# A minibinder at the strand edge of a DUF2283 protein

The target was a bacterial DUF2283 domain-containing protein: MFLSYDSEGDVLEVVFDESLHQAEQSAYQLRDGIIVYVAARSNKPVQLTLVSYRELARIHAIHFDGWQKLTAAARKRLFPIISSPPLSNFFKFDPKTGYGTIIFPTMPEILAIAA

The starting design was a 74-residue minibinder: MKKVEIEVRLKDGDNAVRVQAEIVYPDGEKRIAFLADFFPWMSGEEIFDSAEDLLAFINENDEFSATLVEEIED

Structure prediction before any mutation:
């Protein structure tokens, strides 16, 4: 696992599996500034990108308005992925309300994910 | 502006993560702006003279160790 923060853009990138960078990926924009990358064949999470990371983290309820723009098939595929580790350690999302929250995992929690 | 890459590893296992962050130089001092989100004993206001001093601060625990991978001049 690799974490990279760019202070000029306030961009956090979390790479869950660097071995999948060359594999075919699907990108899902859950809202402006929250993008999940998934391996097209295995459904494994590859990367999470958070733009305006520290500002998003201050919002109690973030509207994931990109969720309703997905097809029903895409939502069915993506929901178990984003509601399970490792992605569920970085944000929570409620599909009933369309809202969620950014989470700050501690380094022990991140190391437990990085198997 | 400089970047550091560190590797953080469990003392009791094989789990490791690499972290890359930008160091801000207020008046020639290094400060790691975002690591306080991941290291609870950091306030985010700490100022370090070197990457070695940063690592010594991060390493004040029993659970994991951090090592310097590289410094990148911007």
């Amino acid at each position: 696992m690799f974490l990279s923060y760019d202070s000029e853009g306030d961009v956090l990138e979390v790479v869950f599996d660097e071995s999948l960078h060359q594999a075919e990926q699907s990108a899902y924009q859950l809202r402006d500034g929250i993008i999940v990358y998934v391996a097209a064949r295995s459904n494994k999470p590859v990367q999470l990108t958070l733009v305006s990371y520290r500002e998003l983290a201050r919002i109690h309820a973030i509207h994931f308005d990109g969720w309703q723009k997905l097809t029903a098939a895409a939502r069915k595929r993506l929901f178990p992925i984003i509601s399970s580790p490792p992605l569920s350690n970085f944000f929570k999302f409620d599909p009933k309300t369309g809202y969620g929250t950014i989470i700050f995992p501690t380094m022990p929690e991140i190391l437990a994910i990085a198997a | 502006m400089k970047k550091v890459e560190i590797e953080v590893r469990l003392k009791d296992g094989d789990n490791a993560v690499r972290v890359q962050a930008e160091i801000v130089y207020p008046d020639g001092e290094k400060r790691i702006a975002f690591l306080a989100d991941f290291f609870p004993w950091m306030s985010g206001e700490e100022i370090f003279d070197s990457a070695e001093d940063l690592l010594a601060f991060i390493n004040e625990n029993d659970e994991f160790s951090a090592t310097l991978v590289e410094e990148i001049e911007d």

The site comprised the target's N-terminal strand, a patch around Tyr53 and Arg54, and a C-terminal helix bearing Met107, Ile110 and Leu111. The binder's second strand paired with the target's strand, backbone to backbone. All structures and binding effects here were computed, not measured. Each variant was built on and compared with the reference, meaning the best design up to that point.

## The paired strand

Against the starting design, phenylalanine in place of Val19 likely won on predicted binding. From the binder's second strand, valine had reached only target Leu3, whereas the ring also met Met107 and Ile110, probably filling hydrophobic space between the target's strand and helix. Binder Phe38 also gained contact with target Tyr53. This variant became the reference.

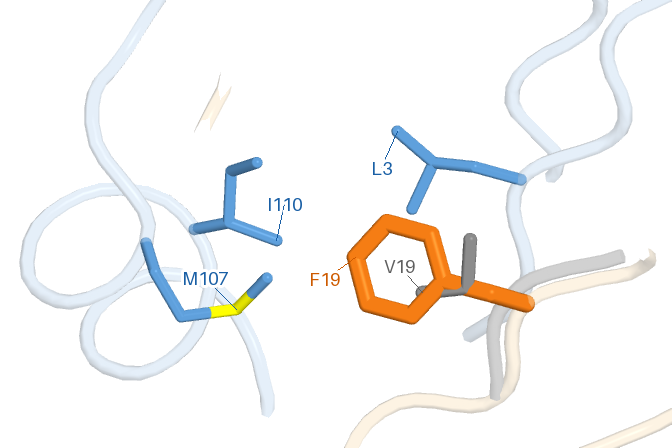
Phenylalanine (orange) in place of Val19 (gray), with target Leu3, Met107 and Ile110 (blue). Only one of the repeated predictions is pictured each time, with dashes for its possible hydrogen bonds; only those that persist from model to model count as bonds in the text.

In the model, asparagine in place of Glu22 appeared to leave binding no better or worse. This second-strand mutation removed a negative charge near target Asp6 but gave up a hydrogen bond to Ser7, keeping the one to its backbone. The effects may have cancelled, and the reference stood.

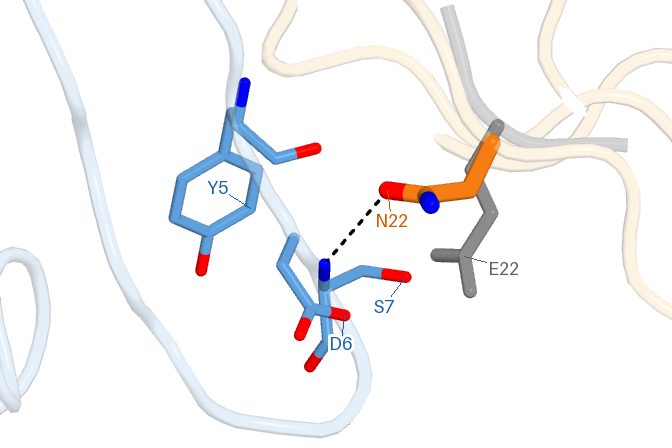
Asparagine in place of Glu22, with target Tyr5, Asp6 and Ser7.

## Around the target's helices

My read on leucine in place of Phe38 was a probable loss in predicted affinity. The ring had extended from a binder loop to target Leu3, Leu12, Tyr53, Pro105 and Ile110. Leucine kept only Ile110 and the backbone hydrogen bond with target Met107, so it was presumably too small for this pocket. Phe38 stayed.

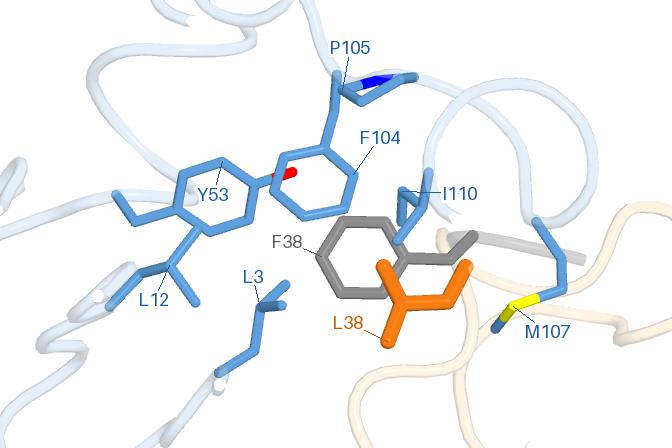
Leucine in place of Phe38, with target Leu3, Leu12, Tyr53, Pro105, Met107 and Ile110.

The call for isoleucine in place of Glu45 was that modelled binding went up. On the binder's fourth strand, glutamate had only grazed target Tyr5, Ser7 and Arg54. Isoleucine settled against Tyr5, whose ring plausibly preferred a hydrocarbon neighbor to a carboxylate. The mutation was carried forward.

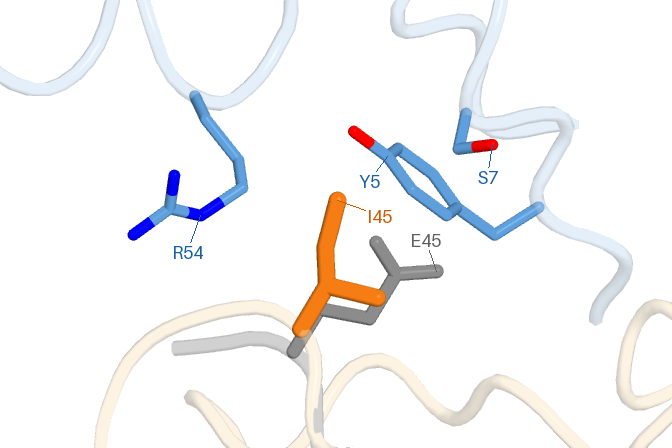
Isoleucine in place of Glu45, with target Tyr5, Ser7 and Arg54.

For proline in place of Ala16, the computed verdict was neutral for binding. Alanine had brushed target Leu111 and Ala114 from a binder loop, and proline brushed only Ala114. Nearby contacts were traded, with binder Leu10 gaining a hold on target Leu111 as binder Asn15 lost its own. The reference was unchanged.

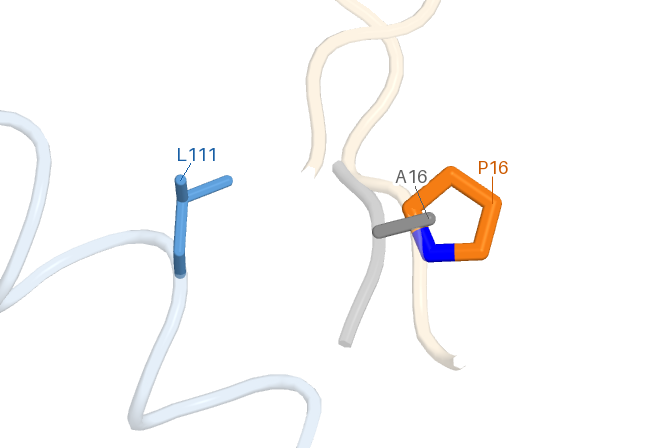
Proline in place of Ala16, with target Leu111.

Against the reference, phenylalanine in place of Met1, glutamate in place of Gly44 and histidine in place of Asp74 together likely lost on predicted binding. None of these binder loop positions engaged the target firmly, before or after. Elsewhere, binder Phe38 lost target Leu12, Tyr53 and Pro105, which may have outweighed gains such as a hydrogen bond from binder Ser43 to target Arg54. No single mutation could be blamed, and none was kept.

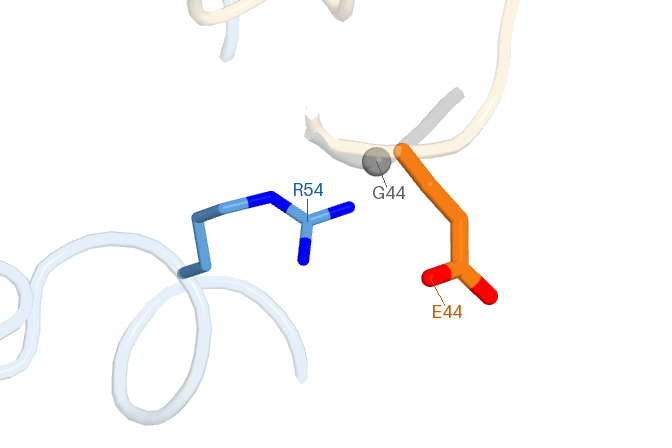
Glutamate in place of Gly44, with target Arg54.

In the model, glutamate in place of Asn15 seemed to make binding neither stronger nor weaker. This loop residue still lay against target Leu111 and Ala115 but lost its hydrogen bond to the Leu111 backbone, while binder Ile45 picked up target Arg54. Perhaps the bond was worth little, or the new contact offset it. Asn15 stayed.

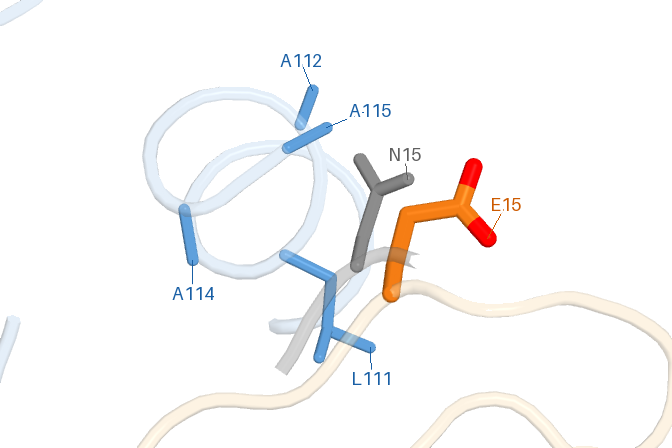
Glutamate in place of Asn15, with target Leu111, Ala112, Ala114 and Ala115.

## Across the binder's sheet

I read tyrosine in place of Leu10, together with asparagine in place of Glu22, as a probable gain in predicted affinity. On the first strand, tyrosine rested against target Leu111, which leucine had only skimmed. Asn22 replaced the repulsion at target Asp6 with close contact, this time preserving the hydrogen bonding to Ser7, and binder Gln20 extended the strand pairing to target Tyr5. The earlier tie for Asn22 suggested a role for Tyr10, but tyrosine was never tested alone. Both entered the reference.

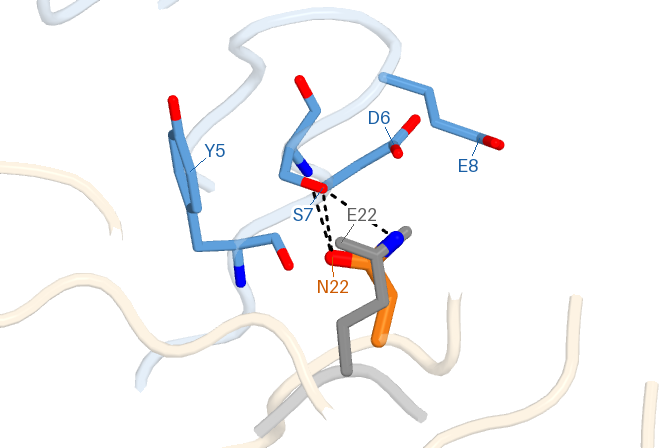
Asparagine in place of Glu22, with target Tyr5, Asp6, Ser7 and Glu8.

For proline in place of Ala33, the call was that predicted binding fell sharply. Proline pressed on target Ser7, which alanine had scarcely reached, but the whole binder shifted, losing contacts that included the salt bridge from its Arg18 to target Glu18. Proline restricts the backbone and lacks an amide hydrogen, which the third strand may have tolerated poorly in this particular sequence. The variant was set aside.

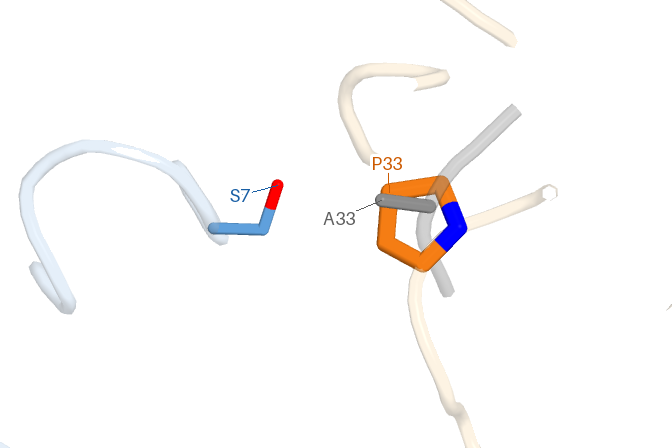
Proline in place of Ala33, with target Ser7.

## The surface around target Met107

The computed verdict on glutamine in place of Met1, arginine in place of Lys3 and lysine in place of Phe38 was destabilizing for binding. Lys38 hydrogen-bonded to target Tyr53 and still held Met107 and Ile110, but the ring's packing against Leu3, Leu12, Tyr53, Phe104 and Pro105 was gone. A charge probably suited that greasy pocket poorly. However, the binder's N-terminal mutations also removed a contact with target Asp6 and a hydrogen bond to Ser4, so the blame could have been shared. None was retained.

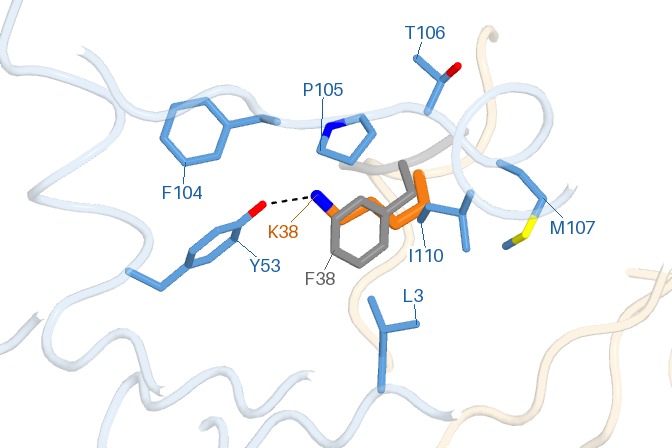
Lysine in place of Phe38, with target Leu3, Tyr53, Phe104, Pro105, Met107 and Ile110.

Against the reference, arginine in place of Met1, lysine in place of Ala16 and serine in place of Phe64 likely lost on predicted binding by a wide margin. From the fifth strand, Phe64 had covered target Met107, Pro108 and Leu111, while serine hardly reached Leu111. Binder position 1 lost target Asp6, and position 16 remained peripheral. Uncovering the hydrophobic helix seemed the likeliest cause, though it was not isolated. The reference stood.

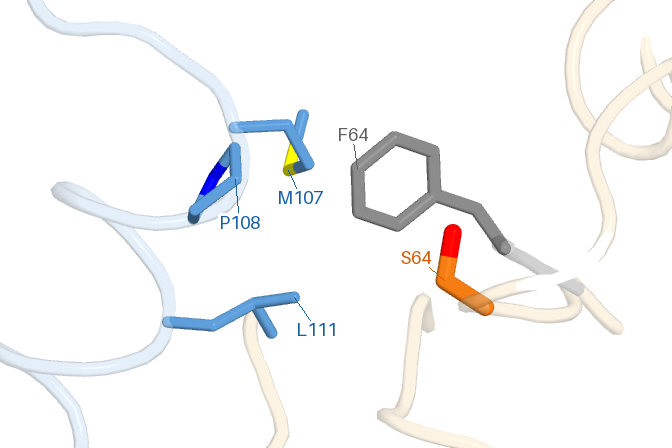
Serine in place of Phe64, with target Met107, Pro108 and Leu111.

## Flanking the paired strand

In the model, isoleucine in place of Glu5, proline in place of Ala33 and aspartate in place of Glu73 appeared to leave the binder better at binding. On the first strand, Ile5 met target Phe2, where glutamate had made no lasting contact. Pro33 again leaned on target Ser7, and Asp73, like its predecessor, stayed off the interface. The new hydrophobic contact may have helped, but the contacts did not explain why proline was now tolerated. All three were carried forward.

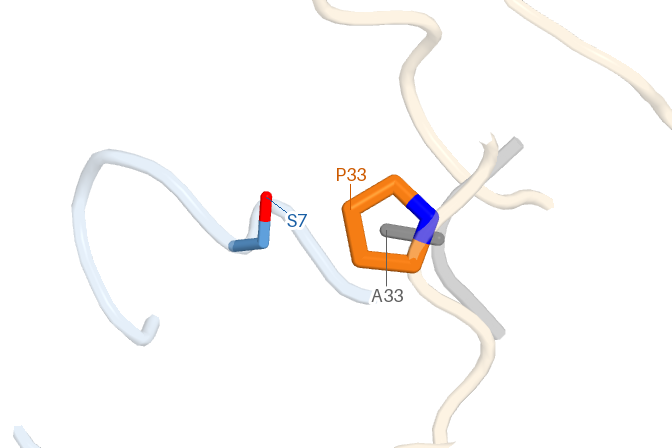
Proline in place of Ala33, beside target Ser7.

My read on alanine in place of Ile5, isoleucine in place of Leu35 and glutamate in place of Asp37 was a probable drop in computed affinity. Third-strand Ile35 still met target Tyr5, Leu12 and Tyr53, and loop residue Glu37 preserved the salt bridge to target Arg54 and the contact with Phe104. The visible loss was at target Phe2, which alanine no longer reached. That fitted a useful role for Ile5 without proving it, and the variant was dropped.

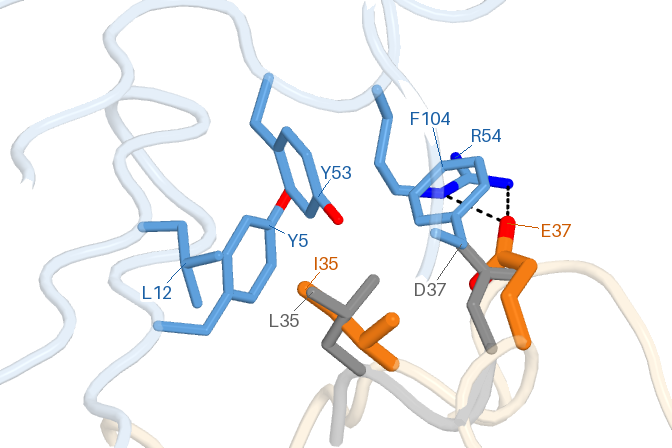
Isoleucine in place of Leu35 and glutamate in place of Asp37, with target Tyr5, Leu12, Tyr53, Arg54 and Phe104.

## The hydrophobic pocket and its rim

The call for histidine in place of Arg18, glutamate in place of Ala21 and isoleucine in place of Phe38 was that modelled binding went far down. On the second strand, His18 kept the backbone pairing and the contact with target Phe2, while Glu21, like alanine, only grazed target Tyr5. Ile38 lay against target Met107 and Ile110 but lost Leu3 and Pro105. Losing the ring probably hurt, and the new charge at position 21 may have added to the cost. None was kept.

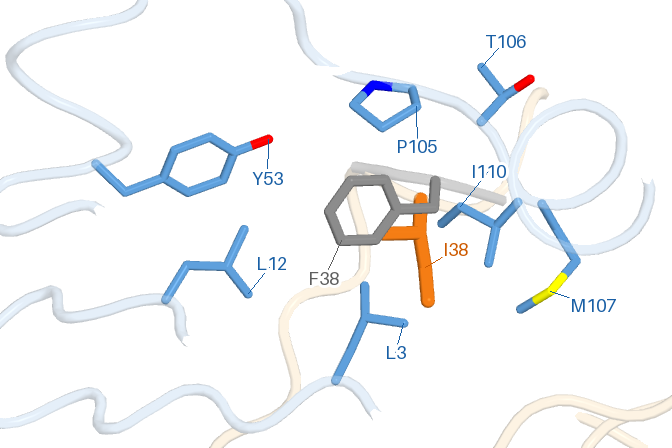
Isoleucine in place of Phe38, with target Leu3, Leu12, Tyr53, Pro105, Met107 and Ile110.

Valine in place of Phe64 was predicted to be destabilizing for binding. The ring had covered target Met107 and Leu111, whereas valine made no persistent contact. This single mutation suggested that the position needed reach as well as hydrophobicity, and Phe64 stayed.

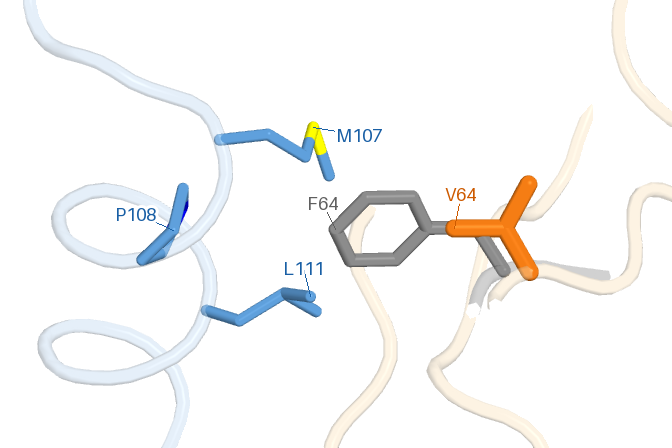
Valine in place of Phe64, with target Met107, Pro108 and Leu111.

Against the reference, leucine in place of Tyr10 and lysine in place of Asp37 likely lost on predicted binding. Leucine still touched target Leu111 and lysine still touched target Phe104, but the salt bridge to target Arg54 disappeared. Charge reversal beside that arginine was a plausible cause, although removing the tyrosine could also have mattered. Neither was adopted.

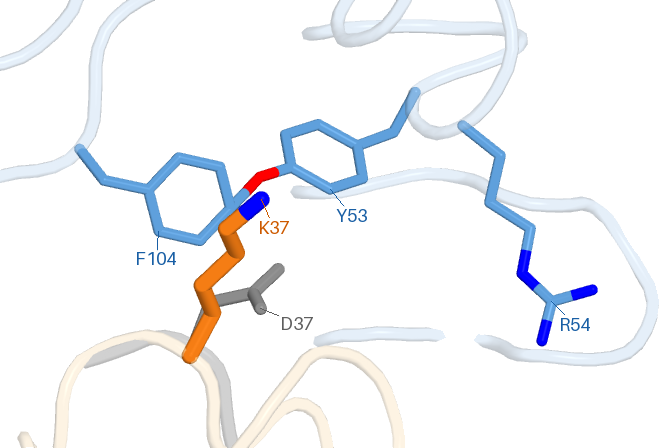
Lysine in place of Asp37, with target Tyr53, Arg54 and Phe104.

## The whole interface

The best design carried Ile5, Tyr10, Phe19, Asn22, Pro33, Ile45 and Asp73. It was predicted to bind far better than the start, with a confidently modelled interface.

Its sequence was: MKKVIIEVRYKDGDNAVRFQANIVYPDGEKRIPFLADFFPWMSGIEIFDSAEDLLAFINENDEFSATLVEEIDD

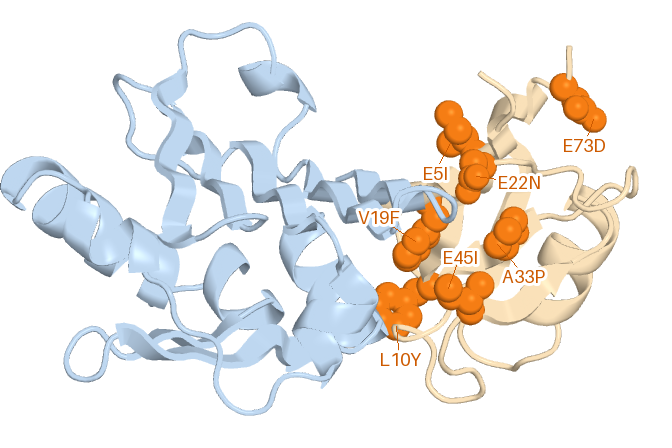
The final complex, with the target in pale blue, the binder in pale orange and side chains that differ from the start as orange spheres.

The predictions favored a binder that paired with the target's N-terminal strand through the backbone of positions 18 and 20, and set aromatic rings at 19, 38 and 64 against the surface formed by target Leu3, Met107, Ile110 and Leu111. They also favored a hydrophobic residue at 45 against target Tyr5. With less certainty, since these mutations came in groups, they favored a sizeable hydrophobe at 5 against target Phe2, tyrosine at 10 combined with a neutral amide at 22, and an acid at 37 facing target Arg54. They disfavored aliphatic or charged replacements for Phe38 and small side chains at 64. Proline at 33 fared badly alone and was tolerated only alongside other mutations.